The starting design was an 88-residue minibinder against a CheW-like domain-containing protein from Cyanobacteriota.

Target sequence: MFAPPAAPAERVLLMSSGELHLALPIGLVREVLVSAPVSRQGNSSTIAYQEMGEIKTVPVVLGRRPCPDTFTGTLVLMRAESLVGGLLAIACTGLPRLAGVTEKEWEAGSPLPPPWAGGEKSYRQGDRCYTFCAGIQPRA

Starting design: MKKPNYLRYRFFEFRTPDGVEVTSALSNEGEIIFYFFEDGRLYRFVFPPPRFRRLFGDEDLDPETARRRLRRFFLRYYPLFRRLIRRR

Backbone model:
């Protein structure tokens, strides 16, 4: 039997945010921000994100927690249409990295904790396992 | 002086006429980065901002216009990229 041509690799951004290790499909990534100032008030952390002359307040997390206002690293800004404002920034522990993952390289994953959607598959690179993230779970 | 806040990278995707999928990053300073896979390996080419800032970095281009200009720019250099890759 003839094998079809190999499917193209799925392009993901590999990133860590605290103990959360994600493979984000590149289509969910709006921007990558370096050293955007984080503001914190109680349990709410935000950045002021400028787009098309408007300033939007975007929530920022480090892992599953509000990002501390002392954070001075890389933020991955993702589409999160289920959230008010439609955006979420994820603070990176380290540098995010683009990768292509073929169908054969995906392994079975584990569900991501709320509010994250996804987890059906994961990608192992070295000692680190990155869980596929489909975004933020919709609220009912 | 310049950057009001911080460095920002927008991401774009396009395909070449021969079917190569390309991911591009464009910074607010005019840096252009191209990523593509060839023969199962990821290649990365970087163009620093000085020569191309006016085309991309300082303009508030809509995403479709930016994508088309990035694709055109990539295709101009793609034959050179392939020669460099294949010499190894």
């Amino acid at each position: 039997m003839f094998a079809p041509p190999a499917a193209p690799a799925e392009r993901v951004l590999l990133m860590s945010s605290g103990e959360l290790h994600l493979a984000l499909p590149i289509g969910l990534v709006r921007e990558v921000l370096v050293s955007a100032p984080v503001s914190r008030q109680g349990n709410s952390s935000t950045i002021a994100y400028q787009e098309m002359g408007e300033i939007k307040t975007v929530p920022v997390v480090l892992g599953r927690r509000p990002c501390p206002d002392t954070f001075t690293g890389t933020l991955v800004l993702m589409r999160a249409e289920s959230l008010v404002g439609g955006l979420l920034a994820i603070a990176c522990t380290g540098l995010p990295r683009l990768a292509g993952v073929t169908e054969k390289e995906w392994e079975a994953g584990s569900p991501l904790p709320p509010p994250w959607a996804g987890g059906e598959k994961s990608y192992r690179q070295g000692d680190r396992c990155y869980t596929f993230c489909a975004g933020i779970q919709p609220r009912a | 002086m310049k950057k009001p806040n911080y460095l920002r990278y927008r991401f774009f995707e396009f395909r070449t006429p021969d079917g190569v999928e390309v991911t591009s990053a464009l910074s607010n300073e005019g840096e252009i980065i191209f990523y593509f896979f060839e023969d199962g390996r990821l290649y990365r080419f970087v163009f620093p901002p000085p020569r191309f800032r006016r085309l991309f970095g300082d303009e508030d281009l809509d995403p479709e216009t930016a994508r088309r200009r990035l694709r055109r720019f990539f295709l101009r250099y793609y034959p050179l990229f392939r020669r460099l890759i294949r010499r190894r």

The binder's first strand lay alongside a target strand, with backbone hydrogen bonds from its L7 and Y9 to target V34 and V32. At one end, binder Y6 rested against target L33 and the S35–P37 loop, while binder R8 formed a salt bridge with target E31. Further along, binder F11 met a hydrophobic patch, and binder E13, E21 and T23 gathered around target R11.

All structures and outcomes here were computed rather than measured, with each change judged by how a structure prediction model rated the interface.

## Mutant 1: R8I and E21R

Besides pairing with target E31, binder R8 touched target L33 and hydrogen-bonded to the backbone of target Q50. Binder E21 had a salt bridge to target R11. With R8I and E21R, predicted binding was sharply reduced, and the binder could not be placed reliably. Both substitutions removed a charge pair, and the second probably put two positive charges together, so either could be responsible.

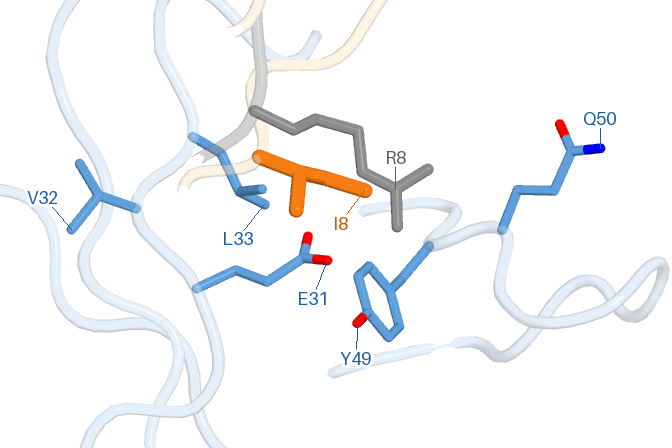
R8I overlaid on the earlier pose, with the old side chain gray, the new one orange and target residues, including E31, L33 and Q50, blue. Throughout, dashed lines are the polar contacts of just the one model drawn; some don't hold up in repeat predictions, and the text doesn't count them.

## Mutant 2: Y9K and V22Y

Y9K changed a residue whose backbone paired with target V32, and V22Y enlarged one that grazed target R11. This mutant scored far below the starting design, leaving no dependable model of the complex. Lysine can make the same backbone bonds as tyrosine, so the cause may have been the lost ring or the added bulk in the binder's sheet.

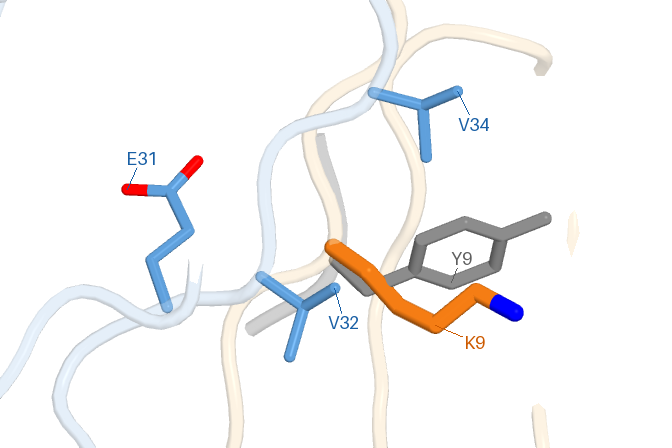
Y9K beside target E31, V32 and V34.

## Mutant 3: E13R and T23V

Binder E13 formed a salt bridge with target R11 and touched target I26, while binder T23 hydrogen-bonded to that arginine and touched target L98. Together, E13R and T23V were predicted to be neutral, and they were not kept.

Both new side chains lay against target I26, and the valine also met target R11. Binder L42 gained contact with target L98, while binder E21 stopped packing against target R11. New nonpolar contacts may have offset the lost polar ones.

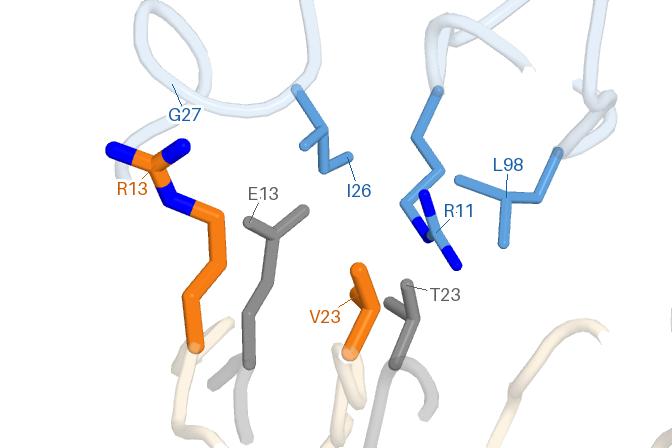
T23V and E13R among target R11, I26, G27 and L98.

## Mutant 4: E13D and F37Y

E13D shortened the acid paired with target R11, and F37Y added a hydroxyl to the ring lying on target A99 and G100. The pair was predicted to impair binding, and the binder's position became uncertain. Shorter reach or an awkwardly placed hydroxyl might explain why such conservative substitutions mattered.

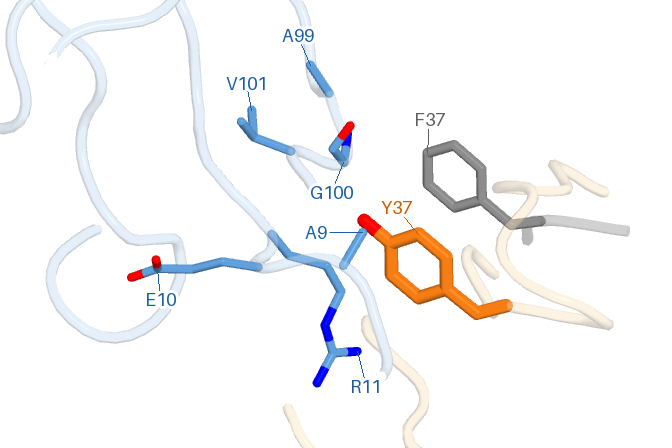
F37Y near target A9, R11, A99 and G100.

## Mutant 5: L7I and D60R

Binder L7 met target V34 through both backbone bonding and packing, whereas binder D60 only brushed target M52. L7I with D60R scored below the starting design.

The isoleucine kept the backbone bond but lost the packing, although binder Y9 now touched target V34. The arginine found no lasting partner. Leucine's shape may fit this spot better than a side chain that branches nearer the backbone, but D60R could have contributed.

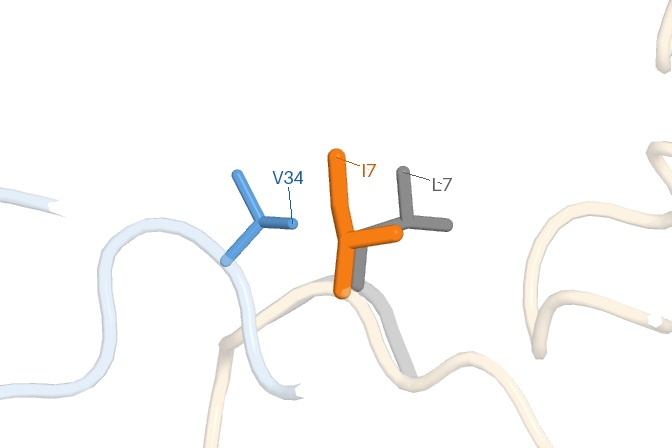
L7I next to target V34.

## Mutant 6: Y6Q and F37M

Y6Q removed the ring resting on target L33, S35, A36 and P37, and F37M removed the one on target A99 and G100. The combination was predicted to be strongly deleterious. No convincing bound arrangement emerged, perhaps because flexible side chains replaced broad, rigid surfaces at both ends of the interface.

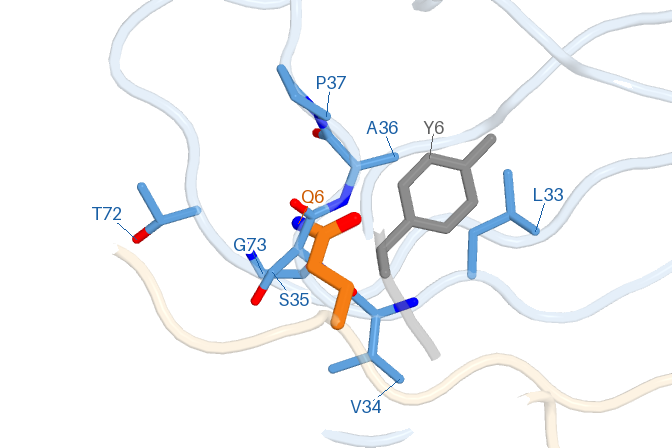
Y6Q overlaid on the earlier pose, by target L33, S35, A36 and P37.

## Mutant 7: N5I and R10H

Binder N5 had no stable target contact, and binder R10 lay against target E31. Predicted binding fell steeply with N5I and R10H, and the complex was too uncertain to read. Histidine is shorter than arginine and mostly uncharged, so it may suit the acidic neighbour less well, though an effect of N5I cannot be excluded.

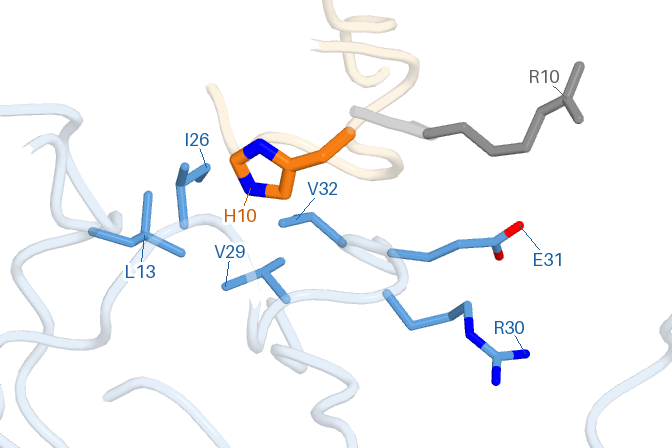
R10H overlaid on the earlier pose, near target R30, E31 and V32.

## Mutant 8: P4L and F37E

P4L replaced a loop proline with no regular target partner, and F37E put an acid in place of the ring on target A99 and G100. The pair was predicted to improve binding, making this the best design so far. Both substitutions were carried forward.

Binder L4 now packed against target A48, Y49 and Q50, while binder E37 only skimmed target A9, R11 and G100. Binder L42 settled onto target L98 and A99, and binder E21 lost its packing on target R11. The new leucine contacts offer a plausible explanation, but neither substitution was tested alone.

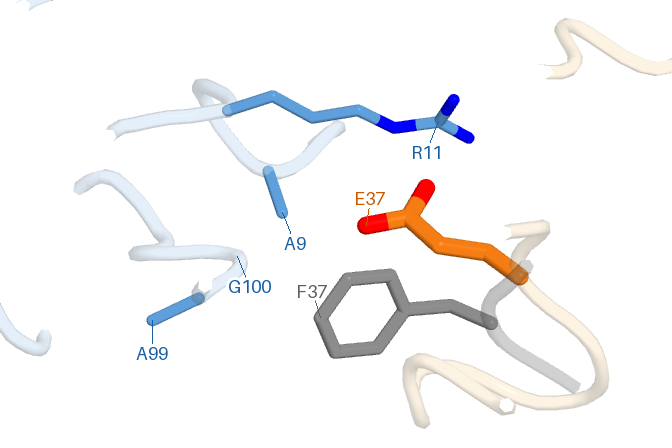
F37E with target A9, R11, A99 and G100.

## Mutant 9: V22N and E37D

Binder V22 lightly touched target R11, as did binder E37, which also skirted target A9 and G100. V22N with E37D scored far below the best design so far and gave no trustworthy placement. Such faint contacts do not explain so large a loss. Asparagine and aspartate both tend to be poor strand formers, so the binder's own sheet may have suffered.

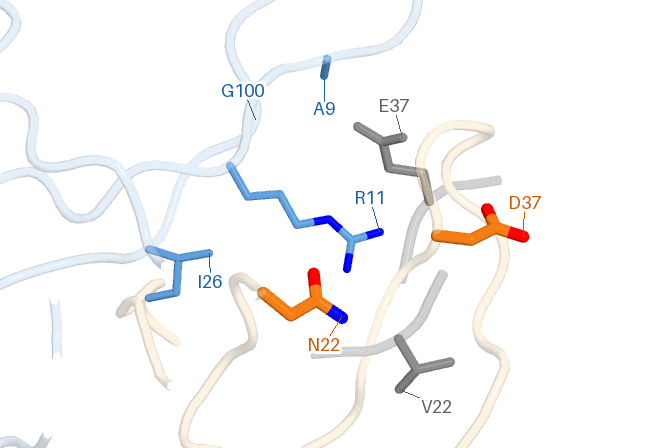
E37D and V22N overlaid on the earlier pose, near target A9, R11, I26 and G100.

## Mutant 10: Y6L and E37M

By now, binder Y6 touched target L33, A36 and P37 and hydrogen-bonded to the backbone of target A48. Y6L replaced it, while E37M changed the glutamate at the interface's edge. These substitutions were expected to hurt binding badly, and the bound position was unresolved. Leucine has neither a ring nor a hydroxyl, which suggests that hydrophobicity alone was insufficient. However, methionine at binder position 37 accompanied both Y6Q and Y6L, so it remained a suspect too.

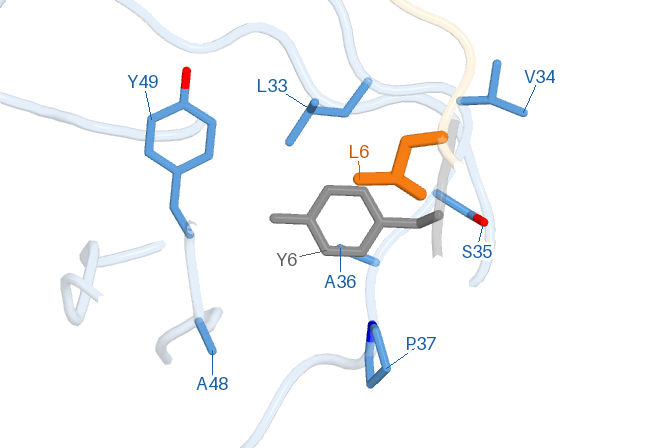
Y6L beside target L33, A36, P37 and A48.

## Mutant 11: R8M and Y9H

R8M replaced the arginine touching target E31, L33 and Q50, and Y9H altered the residue paired with target V32. Predicted binding was greatly reduced, with no reliable contacts to inspect. Methionine preserves much of arginine's length but cannot supply its salt bridge or donate side-chain hydrogen bonds, a likely part of the loss.

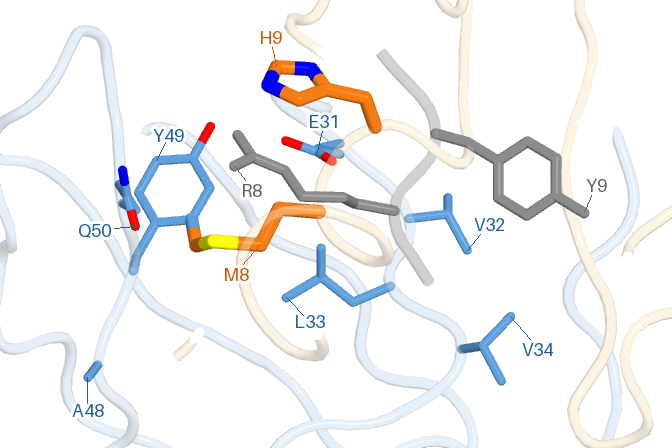
R8M and Y9H facing target E31, V32, L33 and Q50.

## Mutant 12: R8H and Y9F

R8H and Y9F changed the same partners of target E31 and V32, this time to histidine and phenylalanine. The mutant scored far below the best design so far, and its docking was again unclear. Y9F removed only a hydroxyl, and every mutant lacking binder R8 fared very poorly. That points toward the arginine, although it was never changed alone.

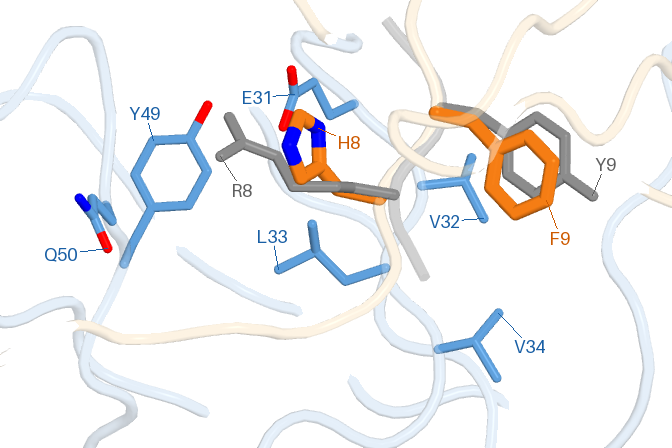
R8H and Y9F facing target E31, V32, L33 and Q50.

## Mutant 13: K2A and L7Q

K2A trimmed a lysine in glancing contact with target Q50 and I55, and L7Q made the side chain on target V34 polar. Together they were predicted to be deleterious.

The alanine made no persistent contact, and the glutamine kept only the backbone bond. Binder R8 and Y9 gained packing on target E31 and V34 respectively, but binder L42 lost target L98. As with L7I, the backbone pairing survived while position 7's packing vanished, suggesting that leucine's fit mattered.

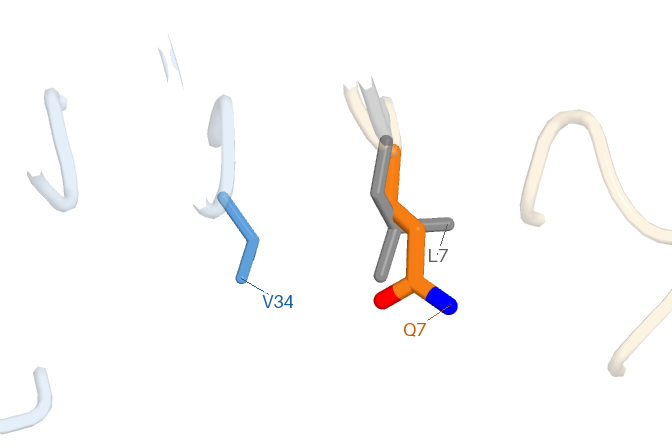
L7Q next to target V34.

## Mutant 14: F11I and R76E

Binder F11 sat on target I26, V29 and V32, while binder R76, in the helix, had no consistent target contact. F11I with R76E was predicted to be beneficial, and both were carried forward in the new best design so far.

Binder I11 packed against target I26 and R30 and made a backbone hydrogen bond with the latter. Binder E76 stayed out of the interface. The smaller, strand-favoring isoleucine may have let the backbones approach and extend their pairing, though R76E could have acted indirectly.

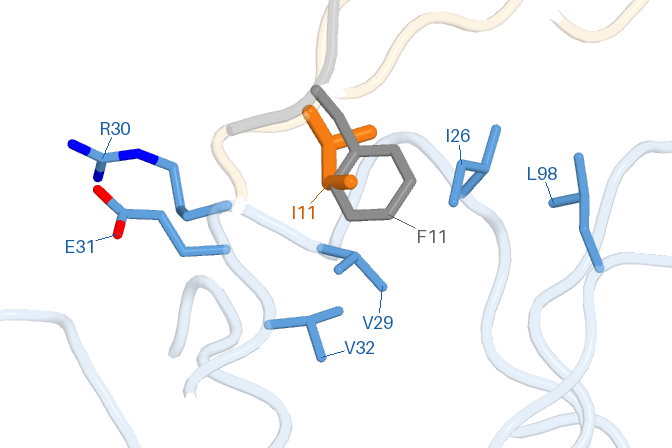
F11I among target I26, V29, R30 and V32.

## Mutant 15: D62P and A66Y

D62P changed a loop residue resting on target M52, and A66Y enlarged a helix residue with no steady partner on the target. Predicted binding was essentially unchanged, so neither was kept.

The proline only grazed target M52, and the tyrosine made no lasting contact. Binder D60 picked up target M52 and a hydrogen bond to the backbone of target G53, while binder R8 lost its packing on target L33. These gains and losses may have cancelled.

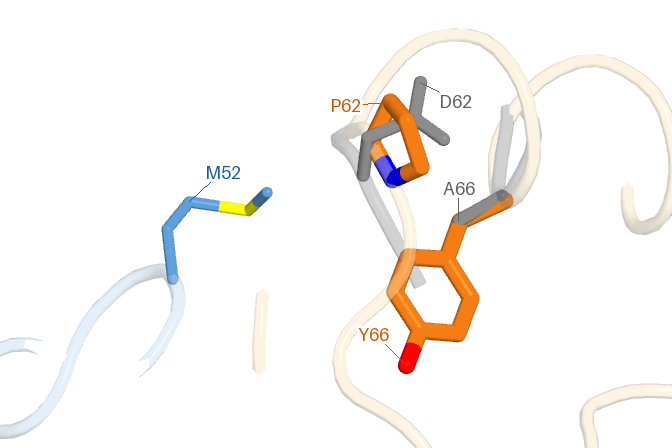
D62P and A66Y shown with target M52.

## Mutant 16: L4K and Y6R

Binder L4 covered target A48, Y49 and Q50, with its backbone hydrogen-bonded to the last. Binder Y6 still engaged target L33, A36, P37 and A48. L4K and Y6R were predicted to impair binding severely, and no credible complex formed. Two flexible, positive side chains were probably a poor match for this largely nonpolar surface.

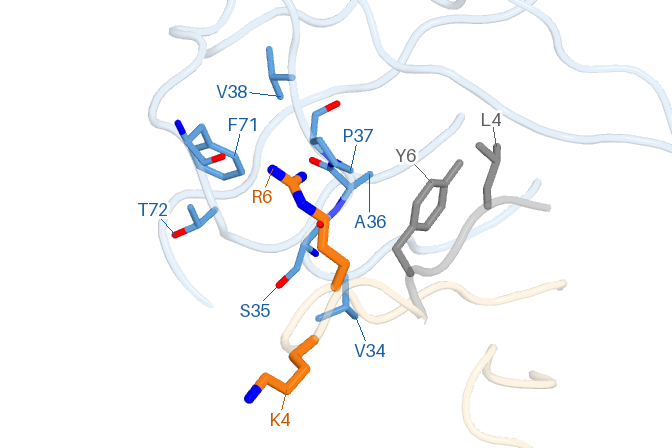
Y6R and L4K overlaid on the earlier pose, near target V34, S35, A36 and P37.

## What this target wants

The best design overall was mutant 14, carrying P4L, F11I, F37E and R76E. It scored far above the start, and its interface was predicted with confidence.

Final design: MKKLNYLRYRIFEFRTPDGVEVTSALSNEGEIIFYFEEDGRLYRFVFPPPRFRRLFGDEDLDPETARRRLRRFFLEYYPLFRRLIRRR

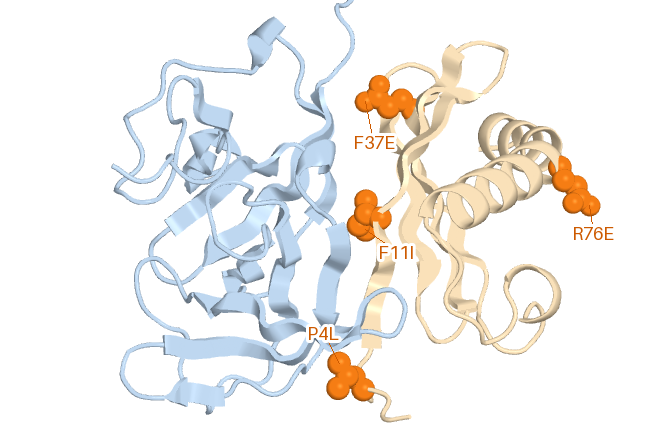
The final complex, with the target pale blue, the binder pale orange and side chains that differ from the start as orange spheres.

Because substitutions always came in pairs, preferences at single positions are inferences. The predictions favor a binder strand whose positions 7, 9 and 11 pair with the backbones of target V34, V32 and R30. Along it, they favor leucine at 7, tyrosine at 9 and a compact isoleucine at 11, with arginines at 8 and 10 beside target E31. Just before the strand, they favor leucine at 4 against target A48–Q50 and tyrosine at 6, which can both cover target L33, A36 and P37 and hydrogen-bond to target A48.

On the other side of the modelled interface, the binder's polar E21 and T23 hydrogen-bonded to target R11, while its T23, Y35 and L42 packed around target L98. A ring at binder position 37 was dispensable when glutamate came with P4L, and paired changes at 13 and 23, or 62 and 66, were tolerated.

The predictions argue against removing the binder's arginines near target E31, replacing its Y6 or L7, putting positive charges at positions 4 and 6 or, more tentatively, swapping its V22 for a bulky or polar residue.